# Tuning a minibinder for a RecX family regulator

The target is a RecX family transcriptional regulator from Eubacteriales.

Target sequence: MGIITKIEQQKRNDDRVNIYVDDKFFIAIFKELVYTFNLKKGNEINEEELKPILDDEMYIKAKNKALNILSHADQSEKKLKEKLSSEFDENIIERVIDFLKSYNLVNDSVLAQKLVNTNVNLNKCGK

Starting binder sequence: QAKPMLKQAKMLLEEAEEAKKRASEQSAEIIAELIRQMKKLLDRMKRLVKEAKKTGGDKSAVRELKRILVKVVKISMKAEEKARERKQ

The two are predicted to dock like this:
Amino acid sequence: MGIITKIEQQKRNDDRVNIYVDDKFFIAIFKELVYTFNLKKGNEINEEELKPILDDEMYIKAKNKALNILSHADQSEKKLKEKLSSEFDENIIERVIDFLKSYNLVNDSVLAQKLVNTNVNLNKCGK
Amino acid sequence: QAKPMLKQAKMLLEEAEEAKKRASEQSAEIIAELIRQMKKLLDRMKRLVKEAKKTGGDKSAVRELKRILVKVVKISMKAEEKARERKQ
């Protein structure tokens, strides 16, 4: 890859930075990832380091979107996954769901909830 | 139901106070403002818990409590992120 020549906070987004490699714009990421991966001017960045950075970038984006959705309306796990699937990969979505479950912001699946709540089960009509 | 959500929000506030203690002086000022926002949200949650108790668990009050808890979680995350930042 190349050498990080500048890390610059974005003017309009104080939680994001622009990273320059060999004096050329390379990528924009969340500022917290600069600390997580200890990114500094003068360090080399290679493809092996880039993968985990990009994975965490996508995870943070998905987590923020999920929290924004929930701030407007309660959602089942299944419905939330459906809304995220158009933009994010399944492994990223599962990380977000695990995070939300740790704060009790997402319940068990809609099917499990129905079986607990109604005493009516799937043996009638099915679906 | 309503009470567990308030308890969780109180725990998140305590975590933000601890994050402030670990933070640089500059980040601690930012975290202090985030803590003020969390305290306002906790006050709203306390009122809604009382309303839910009086109405026998009104569904609208419970839904609003959950929406507020989402906001408390978001603020708690921001406080933790600020505590990780190094002074420049």
């Amino acid at each position: 890859m190349g050498i990080i020549t500048k890390i610059e906070q974005q003017k309009r987004n104080d939680d994001r930075v622009n990273i320059y490699v060999d004096d050329k714009f390379f990528i924009a990421i969340f500022k917290e990832l600069v600390y997580t991966f200890n990114l500094k001017k003068g360090n080399e960045i290679n493809e092996e380091e880039l993968k985990p950075i990009l994975d965490d970038e996508m995870y943070i984006k998905a987590k923020n979107k999920a929290l924004n959705i929930l701030s407007h309306a309660d959602q089942s796990e299944k419905k939330l996954k459906e809304k995220l699937s158009s933009e994010f990969d399944e492994n990223i979505i599962e990380r977000v769901i695990d995070f939300l479950k740790s704060y009790n912001l997402v319940n068990d699946s809609v099917l499990a909830q129905k079986l607990v709540n109604t005493n009516v089960n799937l043996n009638k009509c099915g679906k | 139901q309503a009470k567990p959500m308030l308890k969780q929000a109180k725990m998140l506030l305590e975590e933000a106070e601890e994050a402030k203690k670990r933070a640089s002086e500059q980040s601690a000022e930012i975290i202090a403002e985030l803590i003020r926002q969390m305290k306002k949200l906790l006050d709203r949650m306390k009122r809604l818990v009382k309303e839910a108790k009086k109405t026998g668990g009104d569904k609208s009050a419970v839904r609003e409590l959950k929406r507020i808890l989402v906001k408390v979680v978001k603020i708690s995350m921001k406080a933790e992120e600020k505590a990780r930042e190094r002074k420049q």

None of these binders has been made or tested, so every structure and outcome here is a prediction.

## 1. Arg84Lys and Glu85Gly

Binder Arg84, at the end of helix 3, forms a salt bridge with target Glu32 and a hydrogen bond with target Thr36. Its neighbor Glu85 pairs with the target's Lys31 and rests against Tyr35. Swapping the two for lysine and glycine is predicted to be tolerated, but without a gain, the starting design stays.

Lys84 only grazes the target, while the backbone of Gly85 hydrogen-bonds to target Tyr35. Either the lost salt bridges contribute little or the new bond makes up for them.

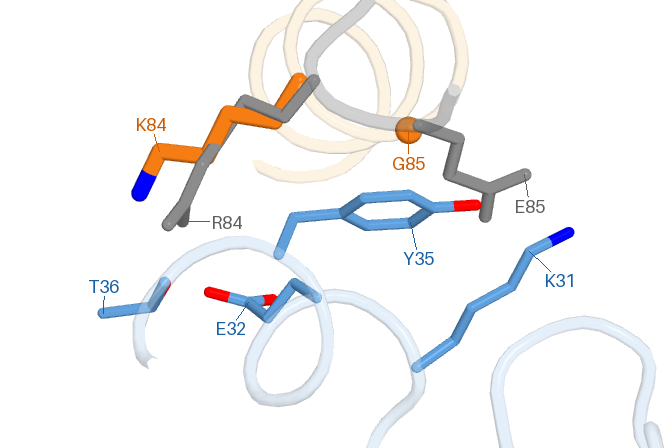
Arg84Lys and Glu85Gly, with old side chains in gray, new ones in orange, and target Lys31, Glu32, Tyr35 and Thr36 in blue. These views use one predicted model apiece and draw its polar contacts as dashes; some don't hold up in repeat predictions, and the text doesn't count them.

## 2. Arg86Leu

Arg86, in the binder's tail, only brushes target Tyr35. With leucine there, the mutant scores level with the starting design and is set aside. Leucine makes the same glancing contact, so the position probably sits too far out for its chemistry to matter much.

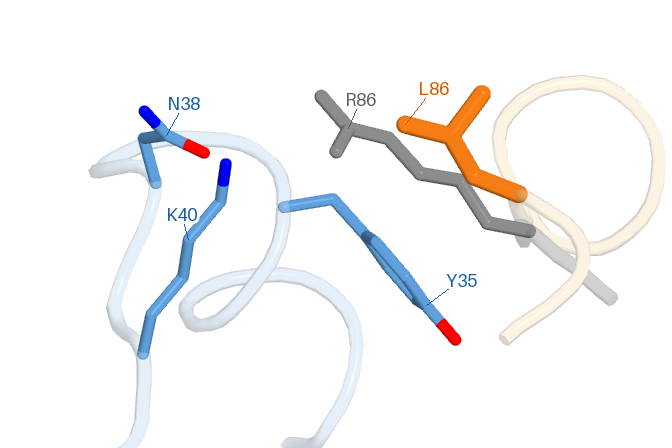
Arg86Leu with target Tyr35, Asn38 and Lys40.

## 3. Leu12Tyr

On binder helix 1, Leu12 lies against target Tyr103. A swap to tyrosine is predicted to be very damaging, and leucine stays.

The new ring still meets Tyr103, but binder Val73 loses target Phe99, and binder Arg84 loses its hydrogen bond to target Thr36. These distant losses suggest that the larger side chain shifts how the whole binder sits.

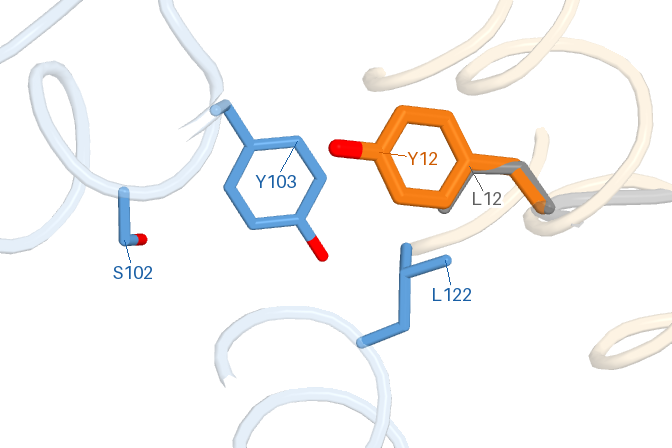
Leu12Tyr with target Ser102, Tyr103 and Leu122, the old binder laid onto the new pose.

## 4. Leu12Met and Met77Tyr

Here binder Leu12, the partner of target Tyr103, becomes methionine. Met77 on helix 3, which touches the target's Lys63, Leu67 and Phe99, becomes tyrosine. The mutant scores far below the starting design and is dropped.

It cannot be placed reliably on the target, leaving no new contacts to read. A rigid ring may fit poorly where flexible Met77 sits, but either swap could be responsible.

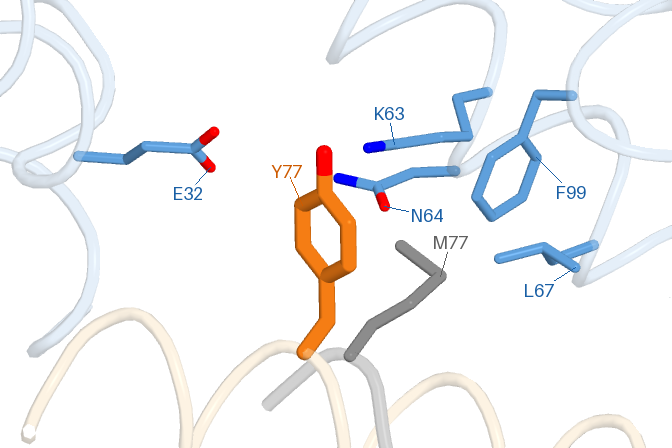
Met77Tyr with target Lys63, Leu67 and Phe99.

## 5. Lys66Val

Lys66 on binder helix 3 forms a salt bridge with target Asp74. Replacing it with valine is predicted to be harmful, so lysine remains.

Short and uncharged, valine loses the bridge and only skims target Leu70 and Leu105. Binder Val70 also parts from target Ser71, and binder Met77 from target Leu67. Lysine's reach or charge probably helps seat this helix.

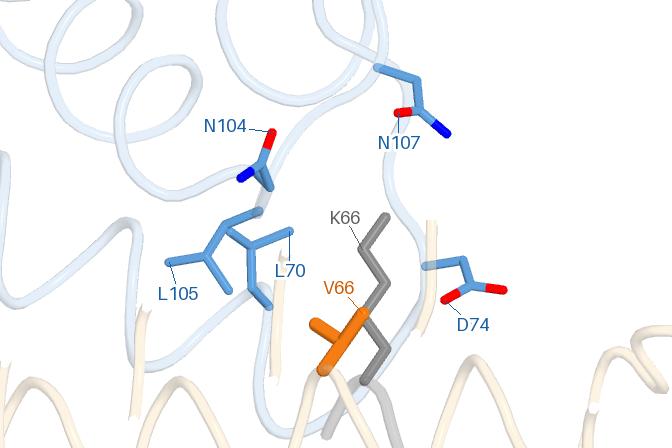
Lys66Val with target Leu70, Asp74 and Leu105.

## 6. Gln8Trp

Gln8 on binder helix 1 leans on target Tyr103 and hydrogen-bonds to target Asn104. The tryptophan mutant scores far below the starting design and goes no further.

No dependable bound arrangement emerges. The likely trouble is that a broad double ring cannot fit into the space used by a slim polar side chain.

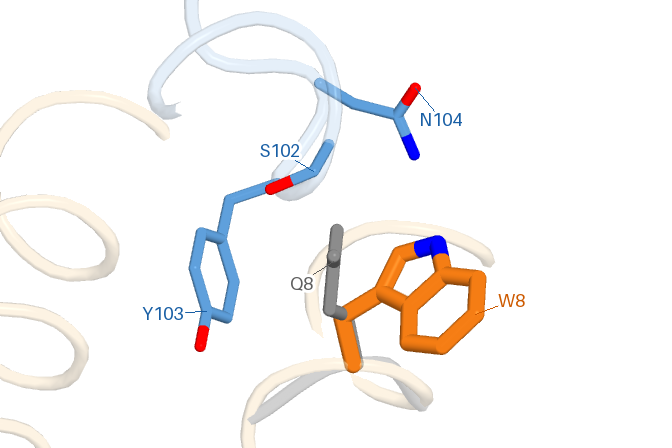
Gln8Trp with target Ser102, Tyr103 and Asn104, the mutant laid onto the earlier design's pose.

## 7. Arg67Glu and Arg84Ser

Binder Arg67, which lightly brushes target Leu70, Ser71 and His72, becomes glutamate. Binder Arg84, the partner of target Glu32 and Thr36, becomes serine. Together the swaps are predicted to be damaging, and neither is kept.

Glu67 makes no lasting contact, and Ser84 trades arginine's polar links for contact with target Tyr35. Mutant 1 gives up those links without cost, which casts some suspicion on the charge reversal, though neither swap is tested alone.

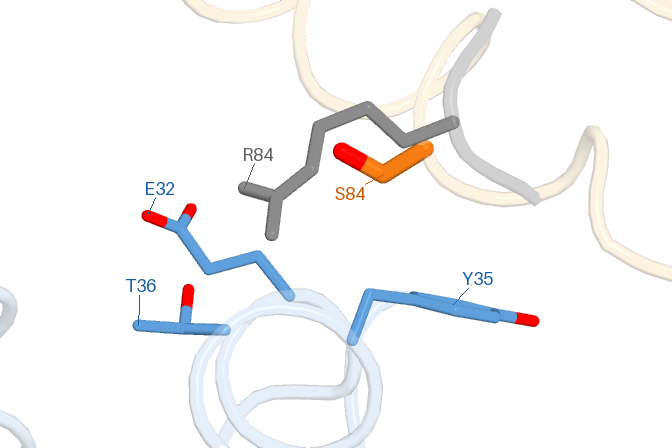
Arg84Ser with target Glu32, Tyr35 and Thr36.

## 8. Val73Trp

Val73, midway along binder helix 3, nestles among the target's Leu67, Phe99 and Tyr103. Tryptophan here is predicted to be severely harmful and is discarded.

The binder no longer finds a convincing position on the target. This patch is hydrophobic, but it apparently lacks room for the largest side chain.

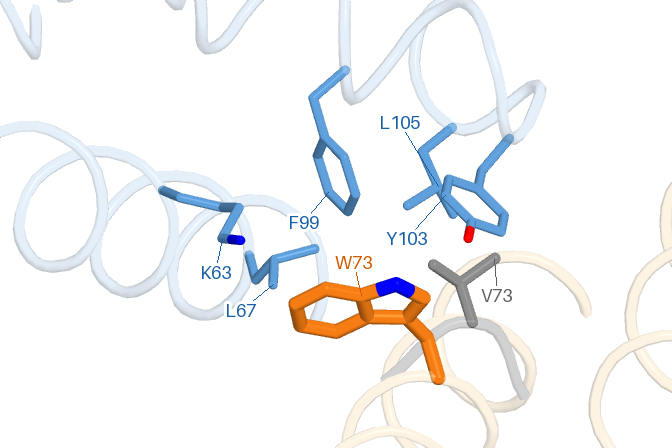
Val73Trp with target Leu67, Phe99, Tyr103 and Leu105.

## 9. Lys74Met and Gln88Asn

Lys74 on binder helix 3 lies across target Leu67, while the binder's last residue, Gln88, hardly reaches target Tyr35. With methionine and asparagine in their places, the mutant scores above the starting design and becomes the best design so far.

Met74 keeps the Leu67 contact, and Asn88 has no stable partner. Methionine plausibly suits a leucine neighbor because it offers a long, flexible chain without a charge. Still, the swaps come together, and both are carried forward.

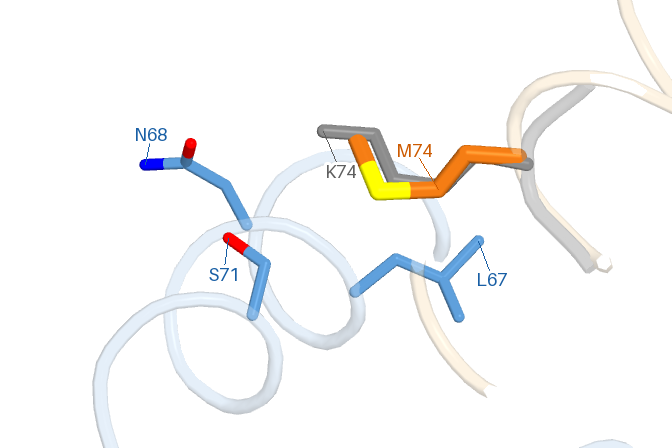
Lys74Met with target Leu67, Asn68 and Ser71.

## 10. Leu69Ile and Glu85His

Leu69 on binder helix 3 presses against target Leu105, and binder Glu85 touches target Tyr35 while pairing with target Lys31. Swapping them for isoleucine and histidine is predicted to be highly damaging, so both revert.

Ile69 scarcely reaches Leu105, His85 meets Lys31 without a salt bridge, and binder Val73 loses target Phe99. Isoleucine branches closer to the backbone than leucine, which may loosen the hydrophobic contacts, although histidine could share the blame.

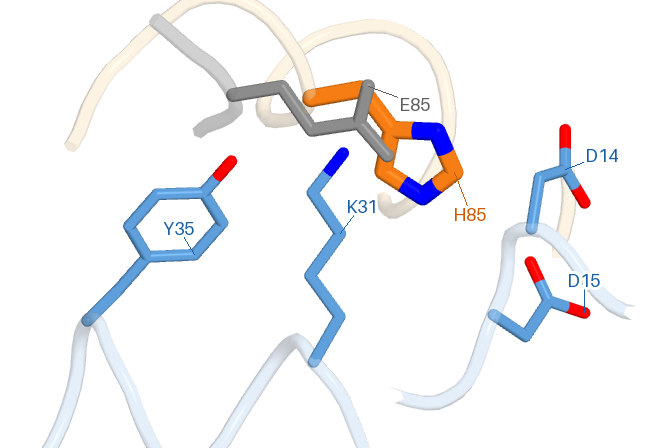
Glu85His with target Asp14, Asp15, Lys31 and Tyr35.

## 11. Glu29Arg

Glu29 on binder helix 2 has no regular contact with the target. Reversing its charge with arginine is predicted to be harmless but brings no gain, and the swap is not adopted. Arginine finds no target partner either, which probably explains the flat result.

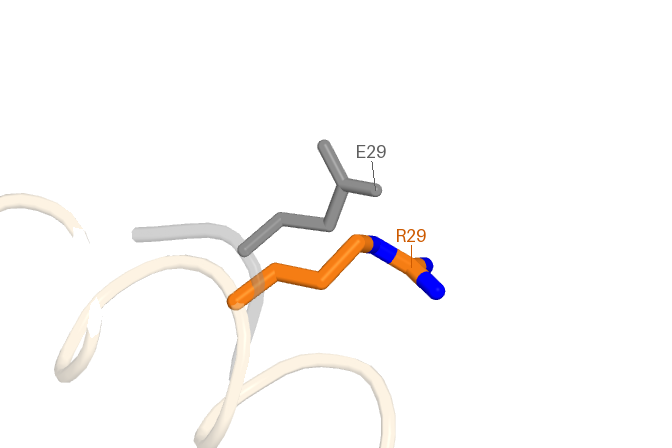
Glu29Arg, with no target residue close enough to draw.

## 12. Gln8Asp, Val70Met and Glu85Tyr

In the best design so far, Gln8 touches target Tyr103 and hydrogen-bonds to the backbone of target Ser102. Binder Val70 sits among the target's Leu67, Leu70, Ser71 and Leu105, and binder Glu85 meets target Lys31 and Tyr35. With aspartate, methionine and tyrosine in these positions, the mutant scores far below that design and is dropped.

Its placement is too uncertain to yield contacts. Crowding by Met70 is one possibility and the new charge on Asp8 another, but the three swaps cannot be separated.

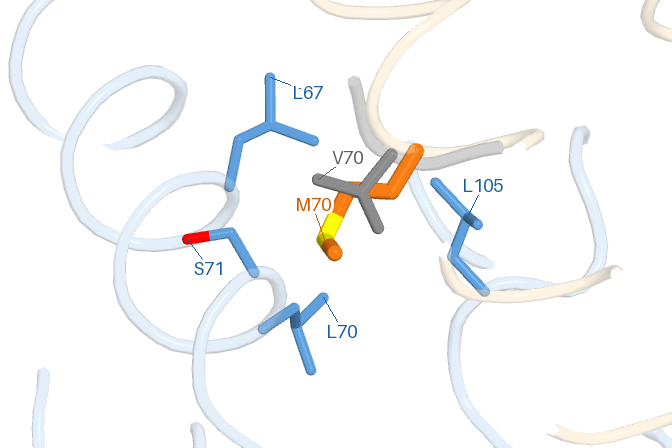
Val70Met with target Leu67, Leu70, Ser71 and Leu105.

## 13. Arg63Leu, Lys82Arg and Glu85Val

On binder helix 3, Arg63 grazes target Asp74 and Lys82 grazes target Asp14. In the tail, Glu85 holds its salt bridge to target Lys31. Changing the three to leucine, arginine and valine is predicted to be harmful, and none is retained.

Leu63 now lies against Asp74, and Arg82 bridges to Asp14 while approaching the positive Lys31. Val85 touches target Lys31 and Tyr35 but offers no charge. Elsewhere, binder Val73 gains target Leu67, and binder Arg84 loses Tyr35. The contacts are mixed, though a poorer charge balance around Lys31 may outweigh the gains.

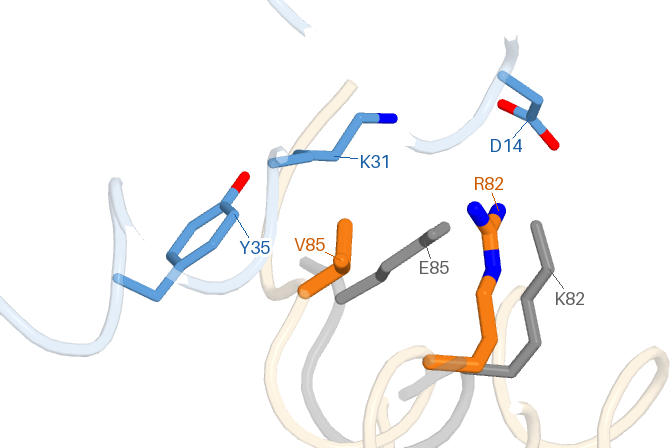
Glu85Val and Lys82Arg with target Asp14, Lys31 and Tyr35.

## 14. Val73Ile

Binder Val73 currently touches target Phe99 and Tyr103. Isoleucine, just one carbon larger, is predicted to be advantageous, making this mutant the best design so far.

Ile73 keeps both aromatic partners and also reaches target Leu67. Set beside the tryptophan result, this suggests a little spare room that a modest extension can fill.

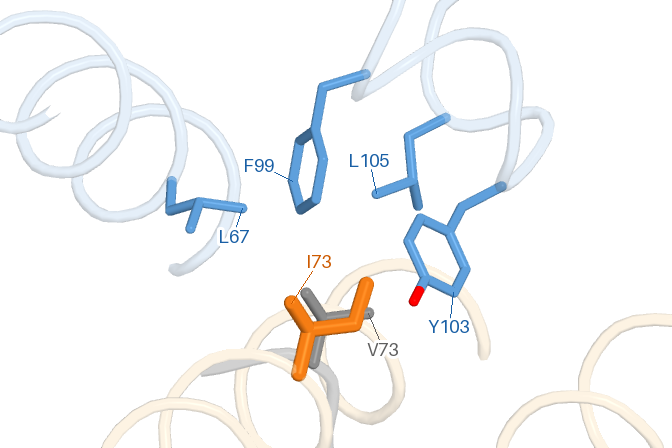
Val73Ile with target Leu67, Phe99, Tyr103 and Leu105.

## 15. Met5Leu, Gln8His and Val70Ala

Met5 on binder helix 1 has no consistent target contact, while Gln8 engages target Tyr103 and the Ser102 backbone. Binder Val70 touches target Leu67, Leu70, Ser71 and Leu105. Swapping them for leucine, histidine and alanine is predicted to be helpful, and all three enter the best design so far.

Leu5 now meets target Asn104, and His8 hydrogen-bonds to that residue while keeping glutamine's contacts. Ala70 retains only Leu70 and Ser71, yet binder Arg67, Lys71 and Met74 gain target Ala73, Ser71 and Asn68, respectively. Binder Met77 loses target Leu67. Alanine may let helix 3 settle closer, but the gain could equally come from helix 1.

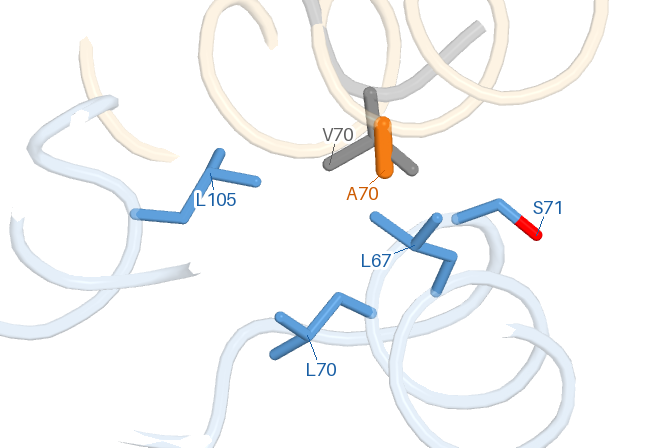
Val70Ala with target Leu67, Leu70, Ser71 and Leu105.

## 16. Met77Asp

Binder Met77 now rests only against target Lys63. The aspartate mutant scores about the same as the best design so far, so methionine stays.

Asp77 forms a salt bridge with Lys63. That attraction may roughly offset the lost nonpolar contact and the cost of drawing charged groups away from water.

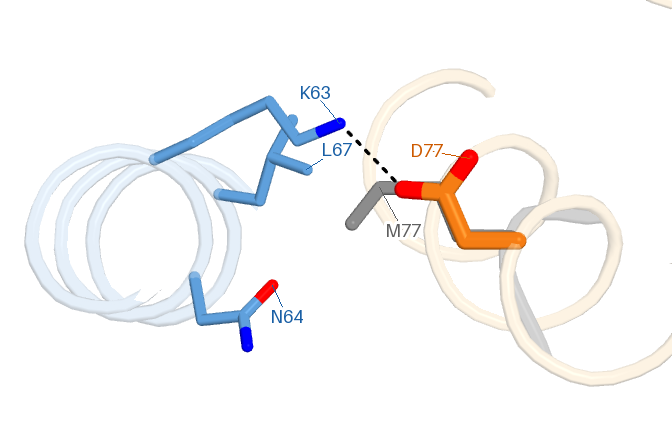
Met77Asp with target Lys63, Asn64 and Leu67.

## 17. Ile73Tyr, Met77Leu and Lys82His

Binder Ile73 fits against target Leu67, Phe99 and Tyr103, and binder Met77 touches target Lys63. Farther along the helix, Lys82 bridges to target Asp14 near target Lys31. With tyrosine, leucine and histidine in their places, the mutant scores below the best design so far and is not kept.

Tyr73 has the same partners, but Leu77 only brushes target Asn64 and Leu67, and His82 loses the bridge. Binder Glu81 gains target Asp15, while binder Arg84 exchanges its bond to target Thr36 for contact with target Glu32. Tyrosine's bulk or the weaker contacts at binder positions 77 and 82 could explain the drop.

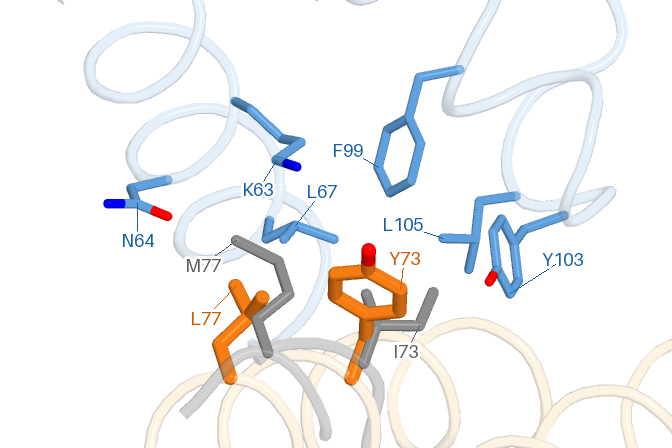
Ile73Tyr and Met77Leu with target Lys63, Asn64, Leu67, Phe99 and Tyr103.

## The final design

The overall best is mutant 15, which scores far above the starting design and has a confidently predicted interface. It carries Met5Leu, Gln8His, Val70Ala, Val73Ile, Lys74Met and Gln88Asn.

Final binder sequence: QAKPLLKHAKMLLEEAEEAKKRASEQSAEIIAELIRQMKKLLDRMKRLVKEAKKTGGDKSAVRELKRILAKVIMISMKAEEKARERKN

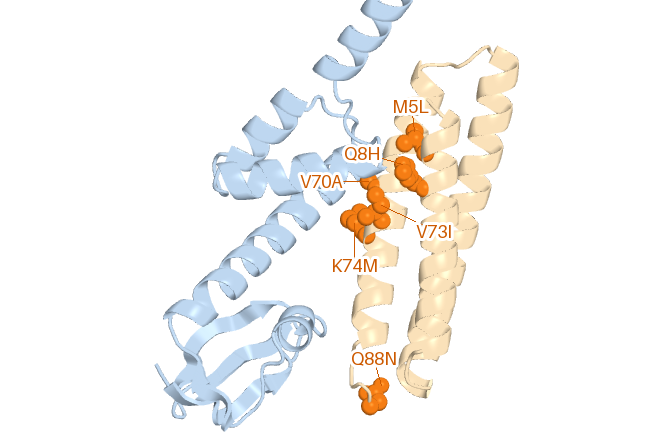
The final complex, with the target in pale blue, the binder in pale orange and side chains that differ from the start as orange spheres.

## What this target wants from a binder

The predictions favor closely fitted nonpolar side chains over the target's Leu67, Phe99, Tyr103 and Leu105. On the binder, that means isoleucine at 73 and leucine at 12, and probably leucine at 69 and methionine at 74. Alanine at 70 also fits, as do Leu5 and His8 beside target Asn104, although these three are supported only as a group.

Around that patch, the predictions favor keeping binder Lys66, which begins paired with target Asp74 and ends against target Leu105. In the final design, binder position 77 accepts methionine or aspartate opposite target Lys63. Binder Lys82, Arg84 and Glu85 supply polar contacts of less certain value, while the swaps at binder positions 29 and 86 make little difference.

The main thing to avoid is excess bulk. Tryptophan at binder position 8 or 73, or tyrosine at 12, is each enough alone to cause a large predicted loss.